Mutating a nanobody against an Aspergillus ABM domain-containing protein

The target is an ABM domain-containing protein from Aspergillus: MAEIHLIATLRPAPGKAAEVHPSHFLPRFALRRSLFTDLQLRQILCETAENVEQLEPSCLTFLLTECRRPDDTIEFKVIERWASQEALEQHQHKSWLRTMYTAFDERDLLAGPEEIEMLKVISGFTTR

The starting binder is a nanobody, numbered sequentially along its chain: QVQLVESGGGLVQAGGSLRLSCAASGFTISNGDLWWYRQAPGKEREWVAAIRYFTGKPWYADSVKGRFTISRDNAKNTVYLQMNSLKPEDTAVYYCNVQAITPDGTLQLYWGQGTQVTVSA

The two are predicted to dock like this:
């Protein structure tokens, strides 16, 4: 059937102050980690992009991108093209992908679930 | 066919509690996310809470944090929204929404019909 095109949007959680950890040496470490949720999310998403490239030949495009919102926060947008609906379904059942989501949730990296937009291609091309 | 049915709404005094349910049929929620939205008369629909079903990770809008709790019951294929310390500003129709892959392989958004919550002063 036709190729599947989508954009997934991931919003990093706001950083949290280290005041939740009332130790003078721990607050500085915890504060740096809280302020850098976008960096942790980026790292995991980069690893995911590598896994998709290596393990899922039916993924035709998987581009991790970022944009800055008007409130000066970062959003990640993953631009995806899959050879078929079956390819996308197989991707969604990968155990390493579930591990990725578990890591997001245990580390509190997201401000909410990812948002998915299904796209209809009207015109254009991907490679020359 | 996929259906989402909200229930548990009603009339309650400020400071009271209600528990909303969103029951799915024709679809197992276990591989998706569930969202609660609300819409007051004359206002845009606004997000209230979400849960990643398989991990149980909850998220809340700032306006409801500490008062509302989202949870799941895998055996009943149902998500709950426990609403405590209700305020007149919480008056709205509450909707649940699921993103799911249909049997024909399409990613779709499914909406319930909504349940009315009315909080009197």
């Amino acid at each position: 059937m036709a190729e599947i095109h989508l954009i997934a949007t991931l919003r990093p959680a706001p950083g949290k102050a280290a005041e939740v950890h009332p130790s003078h040496f721990l607050p500085r470490f915890a504060l740096r980690r809280s302020l850098f949720t976008d960096l942790q999310l980026r790292q995991i998403l980069c690893e995911t992009a590598e896994n998709v490239e290596q393990l899922e030949p039916s993924c035709l495009t998987f581009l991790l991108t970022e944009c800055r919102r008007p409130d000066d926060t970062i959003e990640f947008k993953v631009i995806e093209r899959w050879a078929s609906q079956e390819a996308l379904e197989q991707h969604q059942h990968k155990s390493w992908l579930r591990t990725m989501y578990t890591a997001f949730d245990e580390r509190d990296l997201l401000a909410g679930p990812e948002e998915i937009e299904m796209l209809k291609v009207i015109s254009g091309f991907t490679t020359r | 066919q996929v259906q989402l049915v909200e229930s548990g709404g009603g009339l309650v005094q400020a400071g009271g509690s209600l528990r909303l349910s969103c029951a799915a049929s024709g679809f197992t929620i276990s591989n998706g996310d569930l969202w609660w939205y609300r819409q007051a008369p004359g206002k845009e629909r606004e997000w209230v809470a979400a849960i990643r079903y398989f991990t149980g990770k909850p998220w809340y809008a700032d306006s409801v944090k500490g008062r509302f709790t989202i949870s799941r019951d895998n055996a009943k294929n149902t998500v709950y929204l426990q609403m405590n310390s209700l305020k007149p500003e919480d008056t709205a129709v509450y909707y649940c929404n699921v993103q799911a892959i249909t049997p024909d392989g399409t990613l779709q958004l499914y909406w319930g019909q909504g349940t009315q919550v009315t909080v009197s002063a």

Every structure and binding effect described here is a computational prediction, not a measurement.

The first step mutates T to L at position 102 of the starting binder, our initial template. This CDR3 threonine has no consistent contact with the target. Can you tell what the mutation does to affinity? It leaves predicted affinity about the same. Leucine finds no lasting partner either, so its extra hydrophobic surface probably has nothing to bury itself against. The template keeps its threonine.

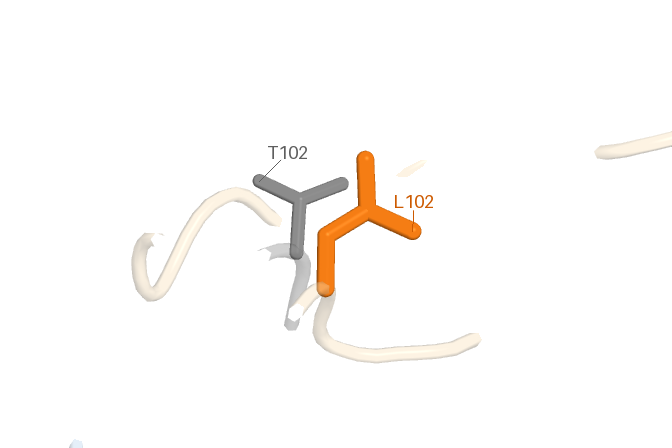
T to L at binder position 102, with the old side chain gray and the new one orange; target residues, blue in the close-ups, are too distant to appear here. Here and below, any dashes link polar atoms that lie close in one sampled model; the text goes by what most predictions agree on, which may be fewer bonds.

In CDR1, the binder's D33 rests against target P113 and lies near the similarly charged target E114. Does D to N at position 33 compromise binding relative to the template? No, it is a predicted improvement. Asparagine keeps the contact with P113 and forms a hydrogen bond to E114. The likely reason is that a neutral amide of nearly the same shape removes the repulsion between carboxylates and supplies a hydrogen bond donor. This variant becomes the template.

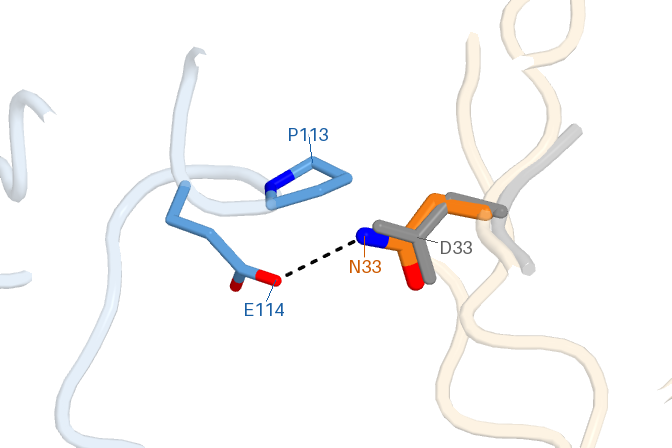
D to N at binder position 33, beside target P113 and E114.

The next step combines R to A at position 52, K to F at 57, W to L at 59 and I to L at 101. In CDR2, R52 lies against target Y101 and D105 and forms salt bridges with D105 and E114, while K57 leans on target D105 and pairs with D108. W59 hydrogen bonds to the backbone of target L110 and covers A111, G112 and P113. In CDR3, I101 only grazes target Q92. Do these mutations leave binding intact?

No, they severely impair predicted binding. The variant cannot be placed reliably on the target, so its new contacts are unknown. Removing positive charges that face an acidic surface, along with a broad ring that covers a loop, plausibly explains the loss, though no single mutation can be blamed. The template stands.

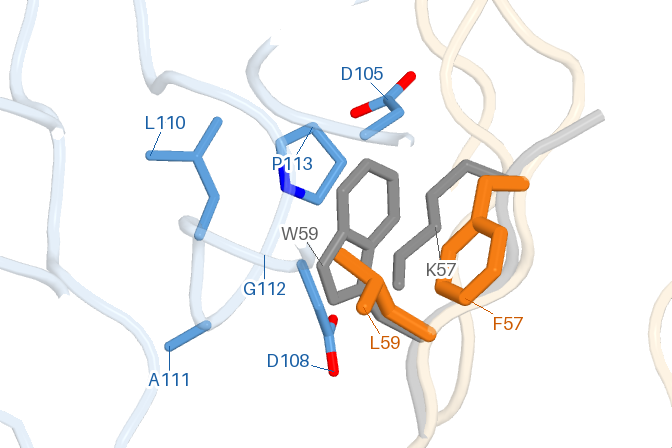
W to L at binder position 59 and K to F at 57, laid onto the template's pose, with target D105, D108 and L110 through P113.

Now take N to D at position 31, Y to G at 53, P to A at 58 and T to L at 102. The binder's N31, in CDR1, brushes target H93 and R98. Its Y53 and P58 in CDR2 and T102 in CDR3 have no regular partners. How do these mutations alter the way the binder recognises the target?

Predicted recognition improves. D31 forms a salt bridge with target R98, L102 lightly touches target Q85, and G53 and A58 remain without steady contacts. Elsewhere, binder I101 settles against target M118, binder F54 leaves target Y101, and the backbone of binder G105 loses its hydrogen bond to target Q85. The new charge pair is the most visible explanation, but it is not tested alone, and the mutations at 53 and 58 could also matter by loosening CDR2. All four pass into the new template.

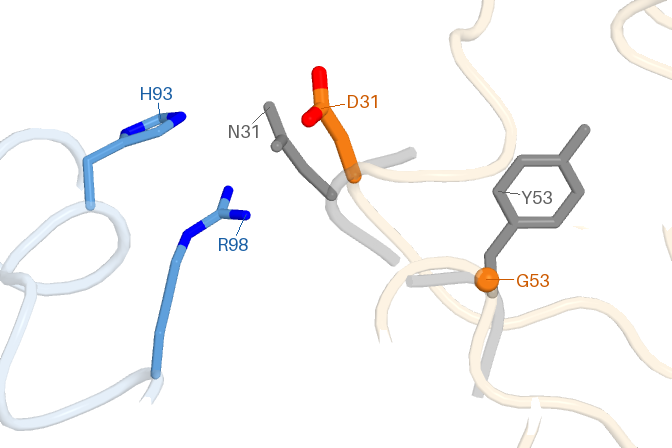
N to D at binder position 31 and Y to G at 53, with target H93 and R98.

The binder's T55, in CDR2, sits against target D105 and hydrogen bonds to it. What does T to D at position 55 do to affinity? It lowers predicted affinity sharply. A negative charge now lies next to D105, and the binder shifts. Its D31 loses the salt bridge to target R98, and its R52 no longer rests on target Y101 and D105. New contacts do not compensate: binder N33 hydrogen bonds to the backbone of target E114, while binder F54 and L107 meet target Y101 and E117, respectively. Trading a hydrogen bond for repulsion probably drives the rearrangement. The mutation is dropped.

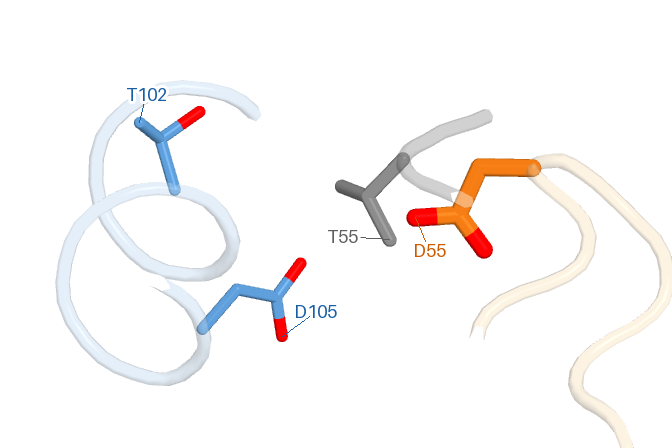
T to D at binder position 55, near target T102 and D105.

Consider S to G at position 30, D to T at 31, R to N at 52 and G to D at 105. In CDR1, S30 skims target R98 and D31 pairs with it. Binder R52 bridges target D105 and E114 while touching Y101, and binder G105, in CDR3, just reaches target I4, Q85 and M118. Does this set compromise binding relative to the template? Yes, modelled binding is far worse, and no dependable bound arrangement emerges. Losing the charged partners at 31 and 52 is a reasonable explanation, although the other mutations may contribute. None is kept.

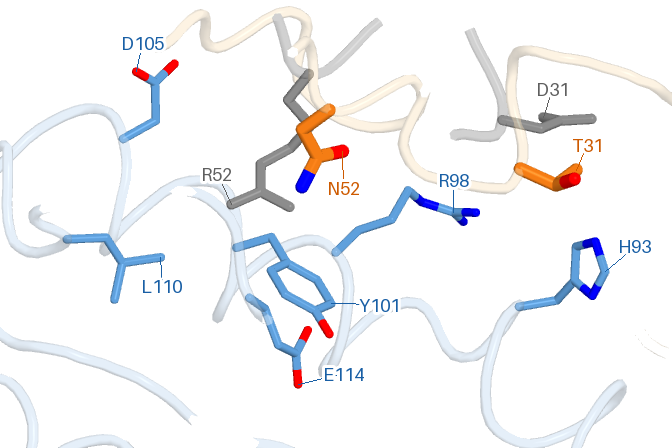
R to N at binder position 52 and D to T at 31, with target residues including R98, Y101, D105 and E114.

Another step makes D to V at position 31, N to Q at 33, K to L at 57 and I to L at 101. Binder D31 pairs with target R98, and binder K57 with target D108 while resting on D105. In this template N33 only grazes target P113 and E114, and I101 contacts target M118. Is binding left intact?

No, it is predicted to suffer badly. Q33 meets target P113 and hydrogen bonds to E114, L101 contacts target Q85 and M118, and binder L107 gains target I116. However, V31 merely brushes target H93 and R98, L57 keeps only target D105, and binder W59 loses its packing against target L110. The lost salt bridges seem to outweigh the added contacts, even with R52 still present. The template is unchanged.

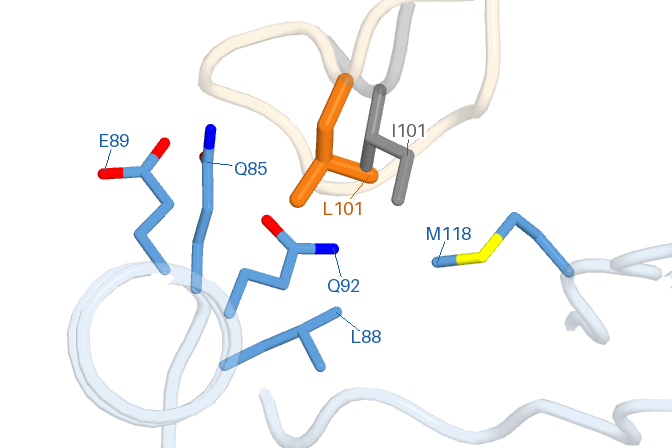
I to L at binder position 101, with target Q85, L88, E89, Q92 and M118.

The binder's P103, in CDR3, makes glancing contact with target Q85. How does P to S at position 103 alter recognition? Computed recognition is essentially unchanged. Serine touches Q85 just as lightly, suggesting that neither proline's rigid ring nor serine's hydroxyl contributes much here. The template retains proline.

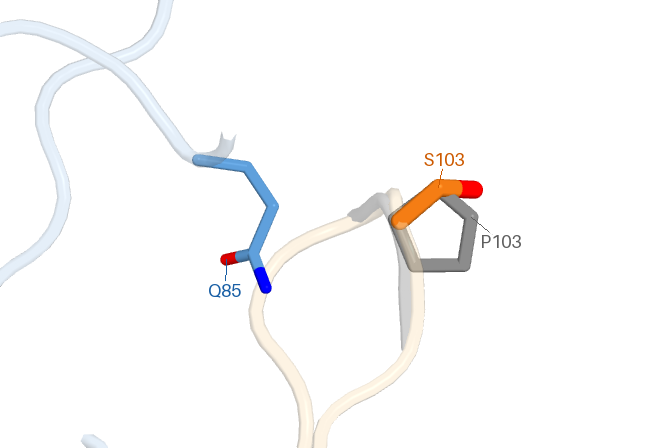
P to S at binder position 103, beside target Q85.

Suppose the mutations are R to W at position 52, F to Y at 54, L to Y at 102 and L to F at 107. In CDR2, R52 engages target Y101, D105 and E114, and F54 lies against target R98. In CDR3, L102 grazes target Q85 and L107 rests on target M118. Can you tell what happens to affinity? Predicted affinity falls steeply, and the binder's placement becomes uncertain. Tryptophan offers a large surface but cannot replace arginine's salt bridges, which is one likely cause; added bulk at the other positions could be another. The template stays as it is.

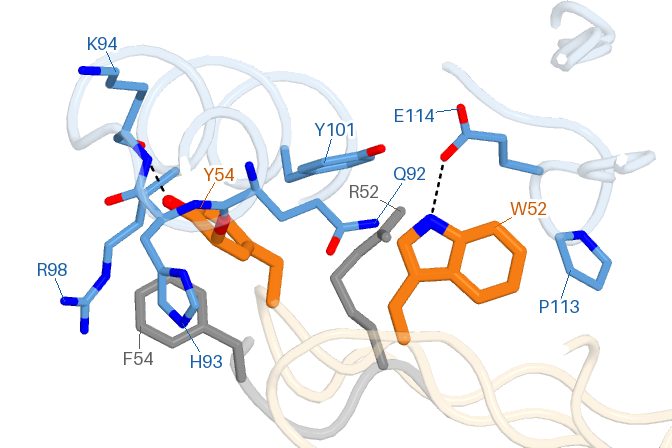
R to W at binder position 52 and F to Y at 54, with target residues including R98, Y101, P113 and E114.

Next come D to R at position 31, A to L at 50, F to D at 54 and K to D at 57. Binder D31 and F54 both engage target R98, the small A50 in CDR2 fits against target P113, and binder K57 touches target D105 and pairs with D108. Do these mutations compromise binding?

Yes, predicted binding deteriorates greatly, leaving no trustworthy structure to inspect. In the template's arrangement, R31 would face the target's positive R98 and D57 its negative D105 and D108, so repulsion is a plausible cause. Leucine might also crowd P113, and position 54 loses its ring. The set is discarded.

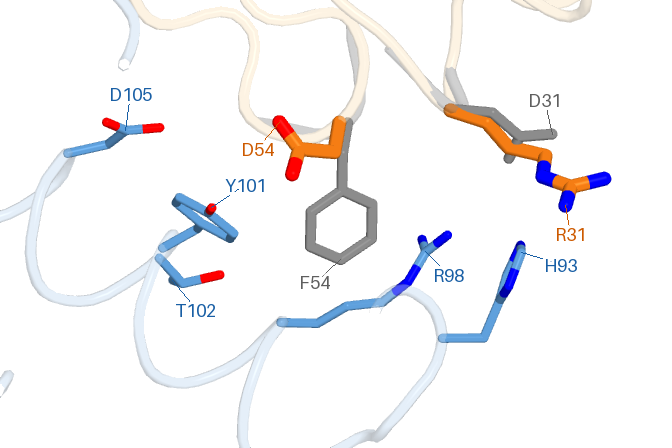
D to R at binder position 31 and F to D at 54, laid onto the template's pose, with target H93, R98, Y101, T102 and D105.

The binder's A100, in CDR3, has no persistent contact with the target. Does A to I at position 100 leave binding intact? Yes, predicted binding is essentially untouched. Isoleucine makes no steady contact either, so the position apparently accepts a larger side chain without profiting from it. Alanine remains in the template.

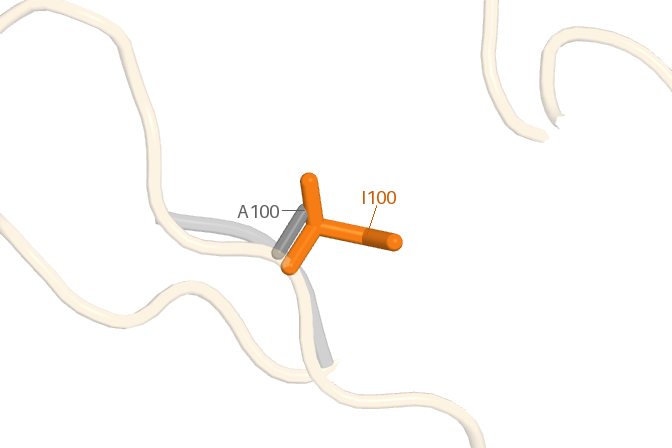
A to I at binder position 100, with no target residue near enough to draw.

In CDR1, the binder's L34 has no regular partner on the target. How does L to M at position 34 alter recognition? Modelled recognition stays about the same. Methionine also stays clear of the target, and exchanging similarly sized hydrophobic residues probably disturbs the nanobody little. The mutation is not carried forward.

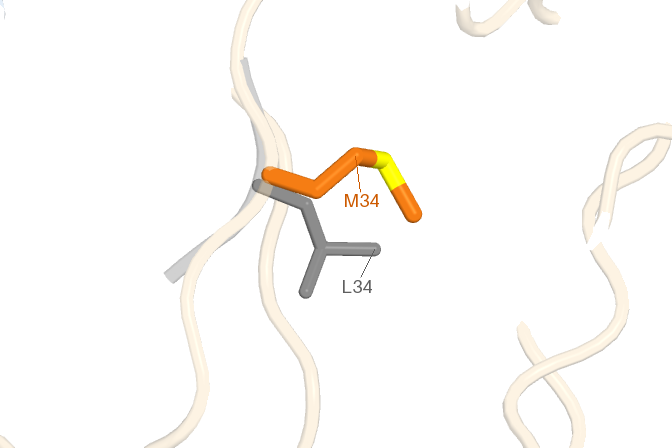
L to M at binder position 34, with no target residue within drawing range.

This step joins S to T at position 30, T to R at 55, I to V at 101 and P to V at 103. Binder S30 and P103 lightly touch target R98 and Q85, respectively. Binder T55 hydrogen bonds to target D105, and binder I101 leans on target M118. What do the mutations do to affinity?

They lower predicted affinity. R55 lies against target T102 instead of D105, while T30, V101 and V103 have no steady contacts. Arginine might be expected to pair with D105, but no salt bridge appears, perhaps because its length carries the charge too far. The lost hydrogen bond and valine's shorter reach toward M118 may both count. The template is retained.

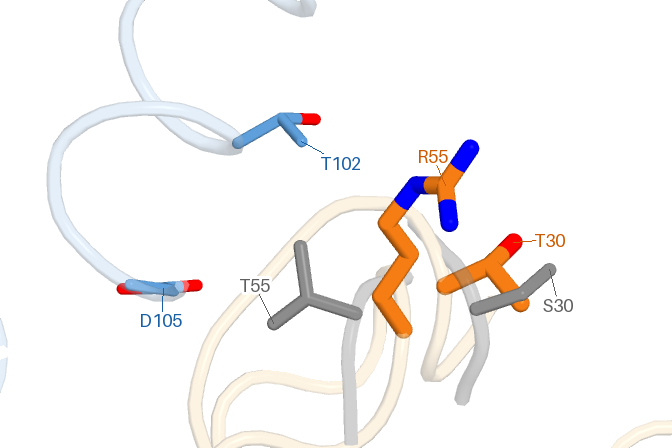
T to R at binder position 55 and S to T at 30, with target T102 and D105.

Take T to L at position 55, W to F at 59, L to Y at 102 and L to Y at 107. Binder T55 hydrogen bonds to target D105, and binder W59 to the backbone of target L110 while covering L110 through P113. Binder L102 skims target Q85, and binder L107 contacts target M118. Does the combination compromise binding?

Yes, by a large predicted margin. L55 now meets target T102, and F59 covers the same loop without the hydrogen bond. Y102 still skims Q85, Y107 contacts target I116 and M118, and binder D31 loses its salt bridge to target R98. Neither the leucine nor the phenylalanine side chain can donate a hydrogen bond, so the result suggests that packing cannot replace the lost polar contacts. These mutations are left behind.

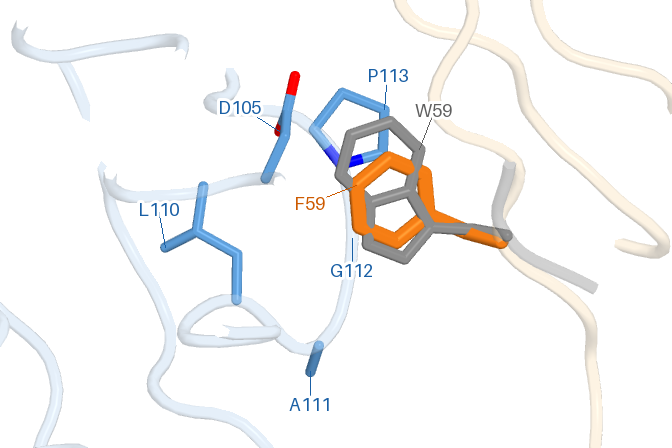
W to F at binder position 59, with target D105 and L110 through P113.

The template's P103 still makes only light contact with target Q85. Does P to G at position 103 leave binding intact? Yes, computed binding is about the same. Glycine also grazes Q85, and binder W59 loses its packing against target L110 at no evident cost. As with serine, the side chain here seems to matter little. The template keeps proline.

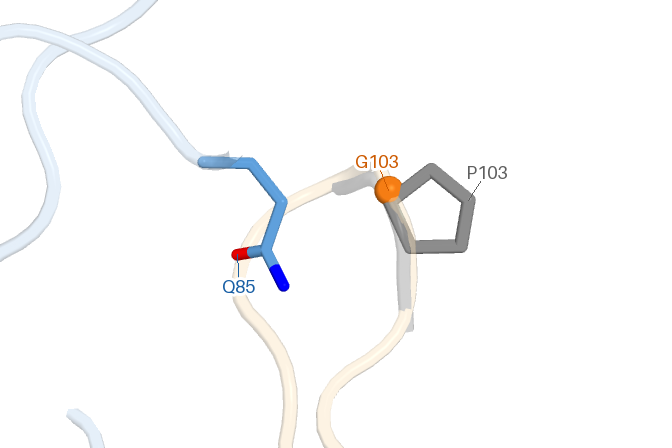
P to G at binder position 103, beside target Q85.

The best design overall is the template from the fourth step, carrying N to D at position 31, D to N at 33, Y to G at 53, P to A at 58 and T to L at 102. It is predicted to bind far better than the starting nanobody, and its interface is modelled with confidence.

Its sequence is: QVQLVESGGGLVQAGGSLRLSCAASGFTISDGNLWWYRQAPGKEREWVAAIRGFTGKAWYADSVKGRFTISRDNAKNTVYLQMNSLKPEDTAVYYCNVQAILPDGTLQLYWGQGTQVTVSA

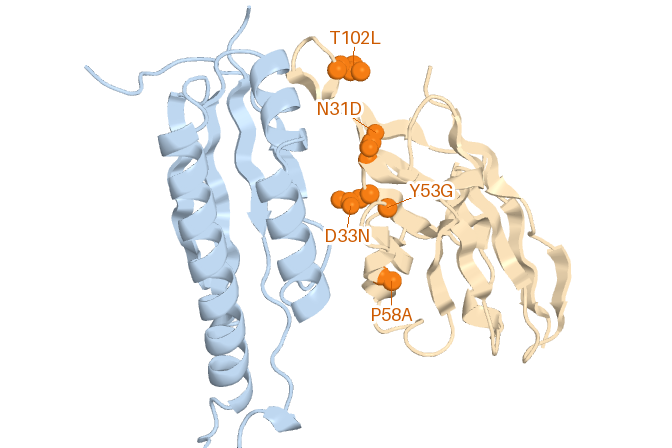
The whole final complex, with the target pale blue, the binder pale orange and the side chains that differ from the start as orange spheres.

Against this target, the predictions favor matched charges and well-placed hydrogen bond donors, mostly in CDR2. The target's acidic D105, D108 and E114 are met by arginine at binder position 52, lysine at 57 and a short donor, threonine, at 55. Neutral asparagine is preferred to aspartate at 33, although its contacts in the final design are slight. Target R98 is met by aspartate at 31 and phenylalanine at 54. Tryptophan at 59 both covers the target's L110 to P113 loop and bonds to its backbone, with binder W35 and A50 against P113, while the hydrophobic binder residues I101 and L107 rest on target M118. Among these positions, only 33 and 55 are tested alone; the other preferences are inferred from contacts and combined mutations.

The predictions disfavor acidic side chains beside target D105 or E114, and combinations that remove salt bridges or trade hydrogen bonds for hydrophobic bulk. The single mutations tried at binder positions 34, 100, 102 and 103, which touch the target little or not at all, make almost no predicted difference.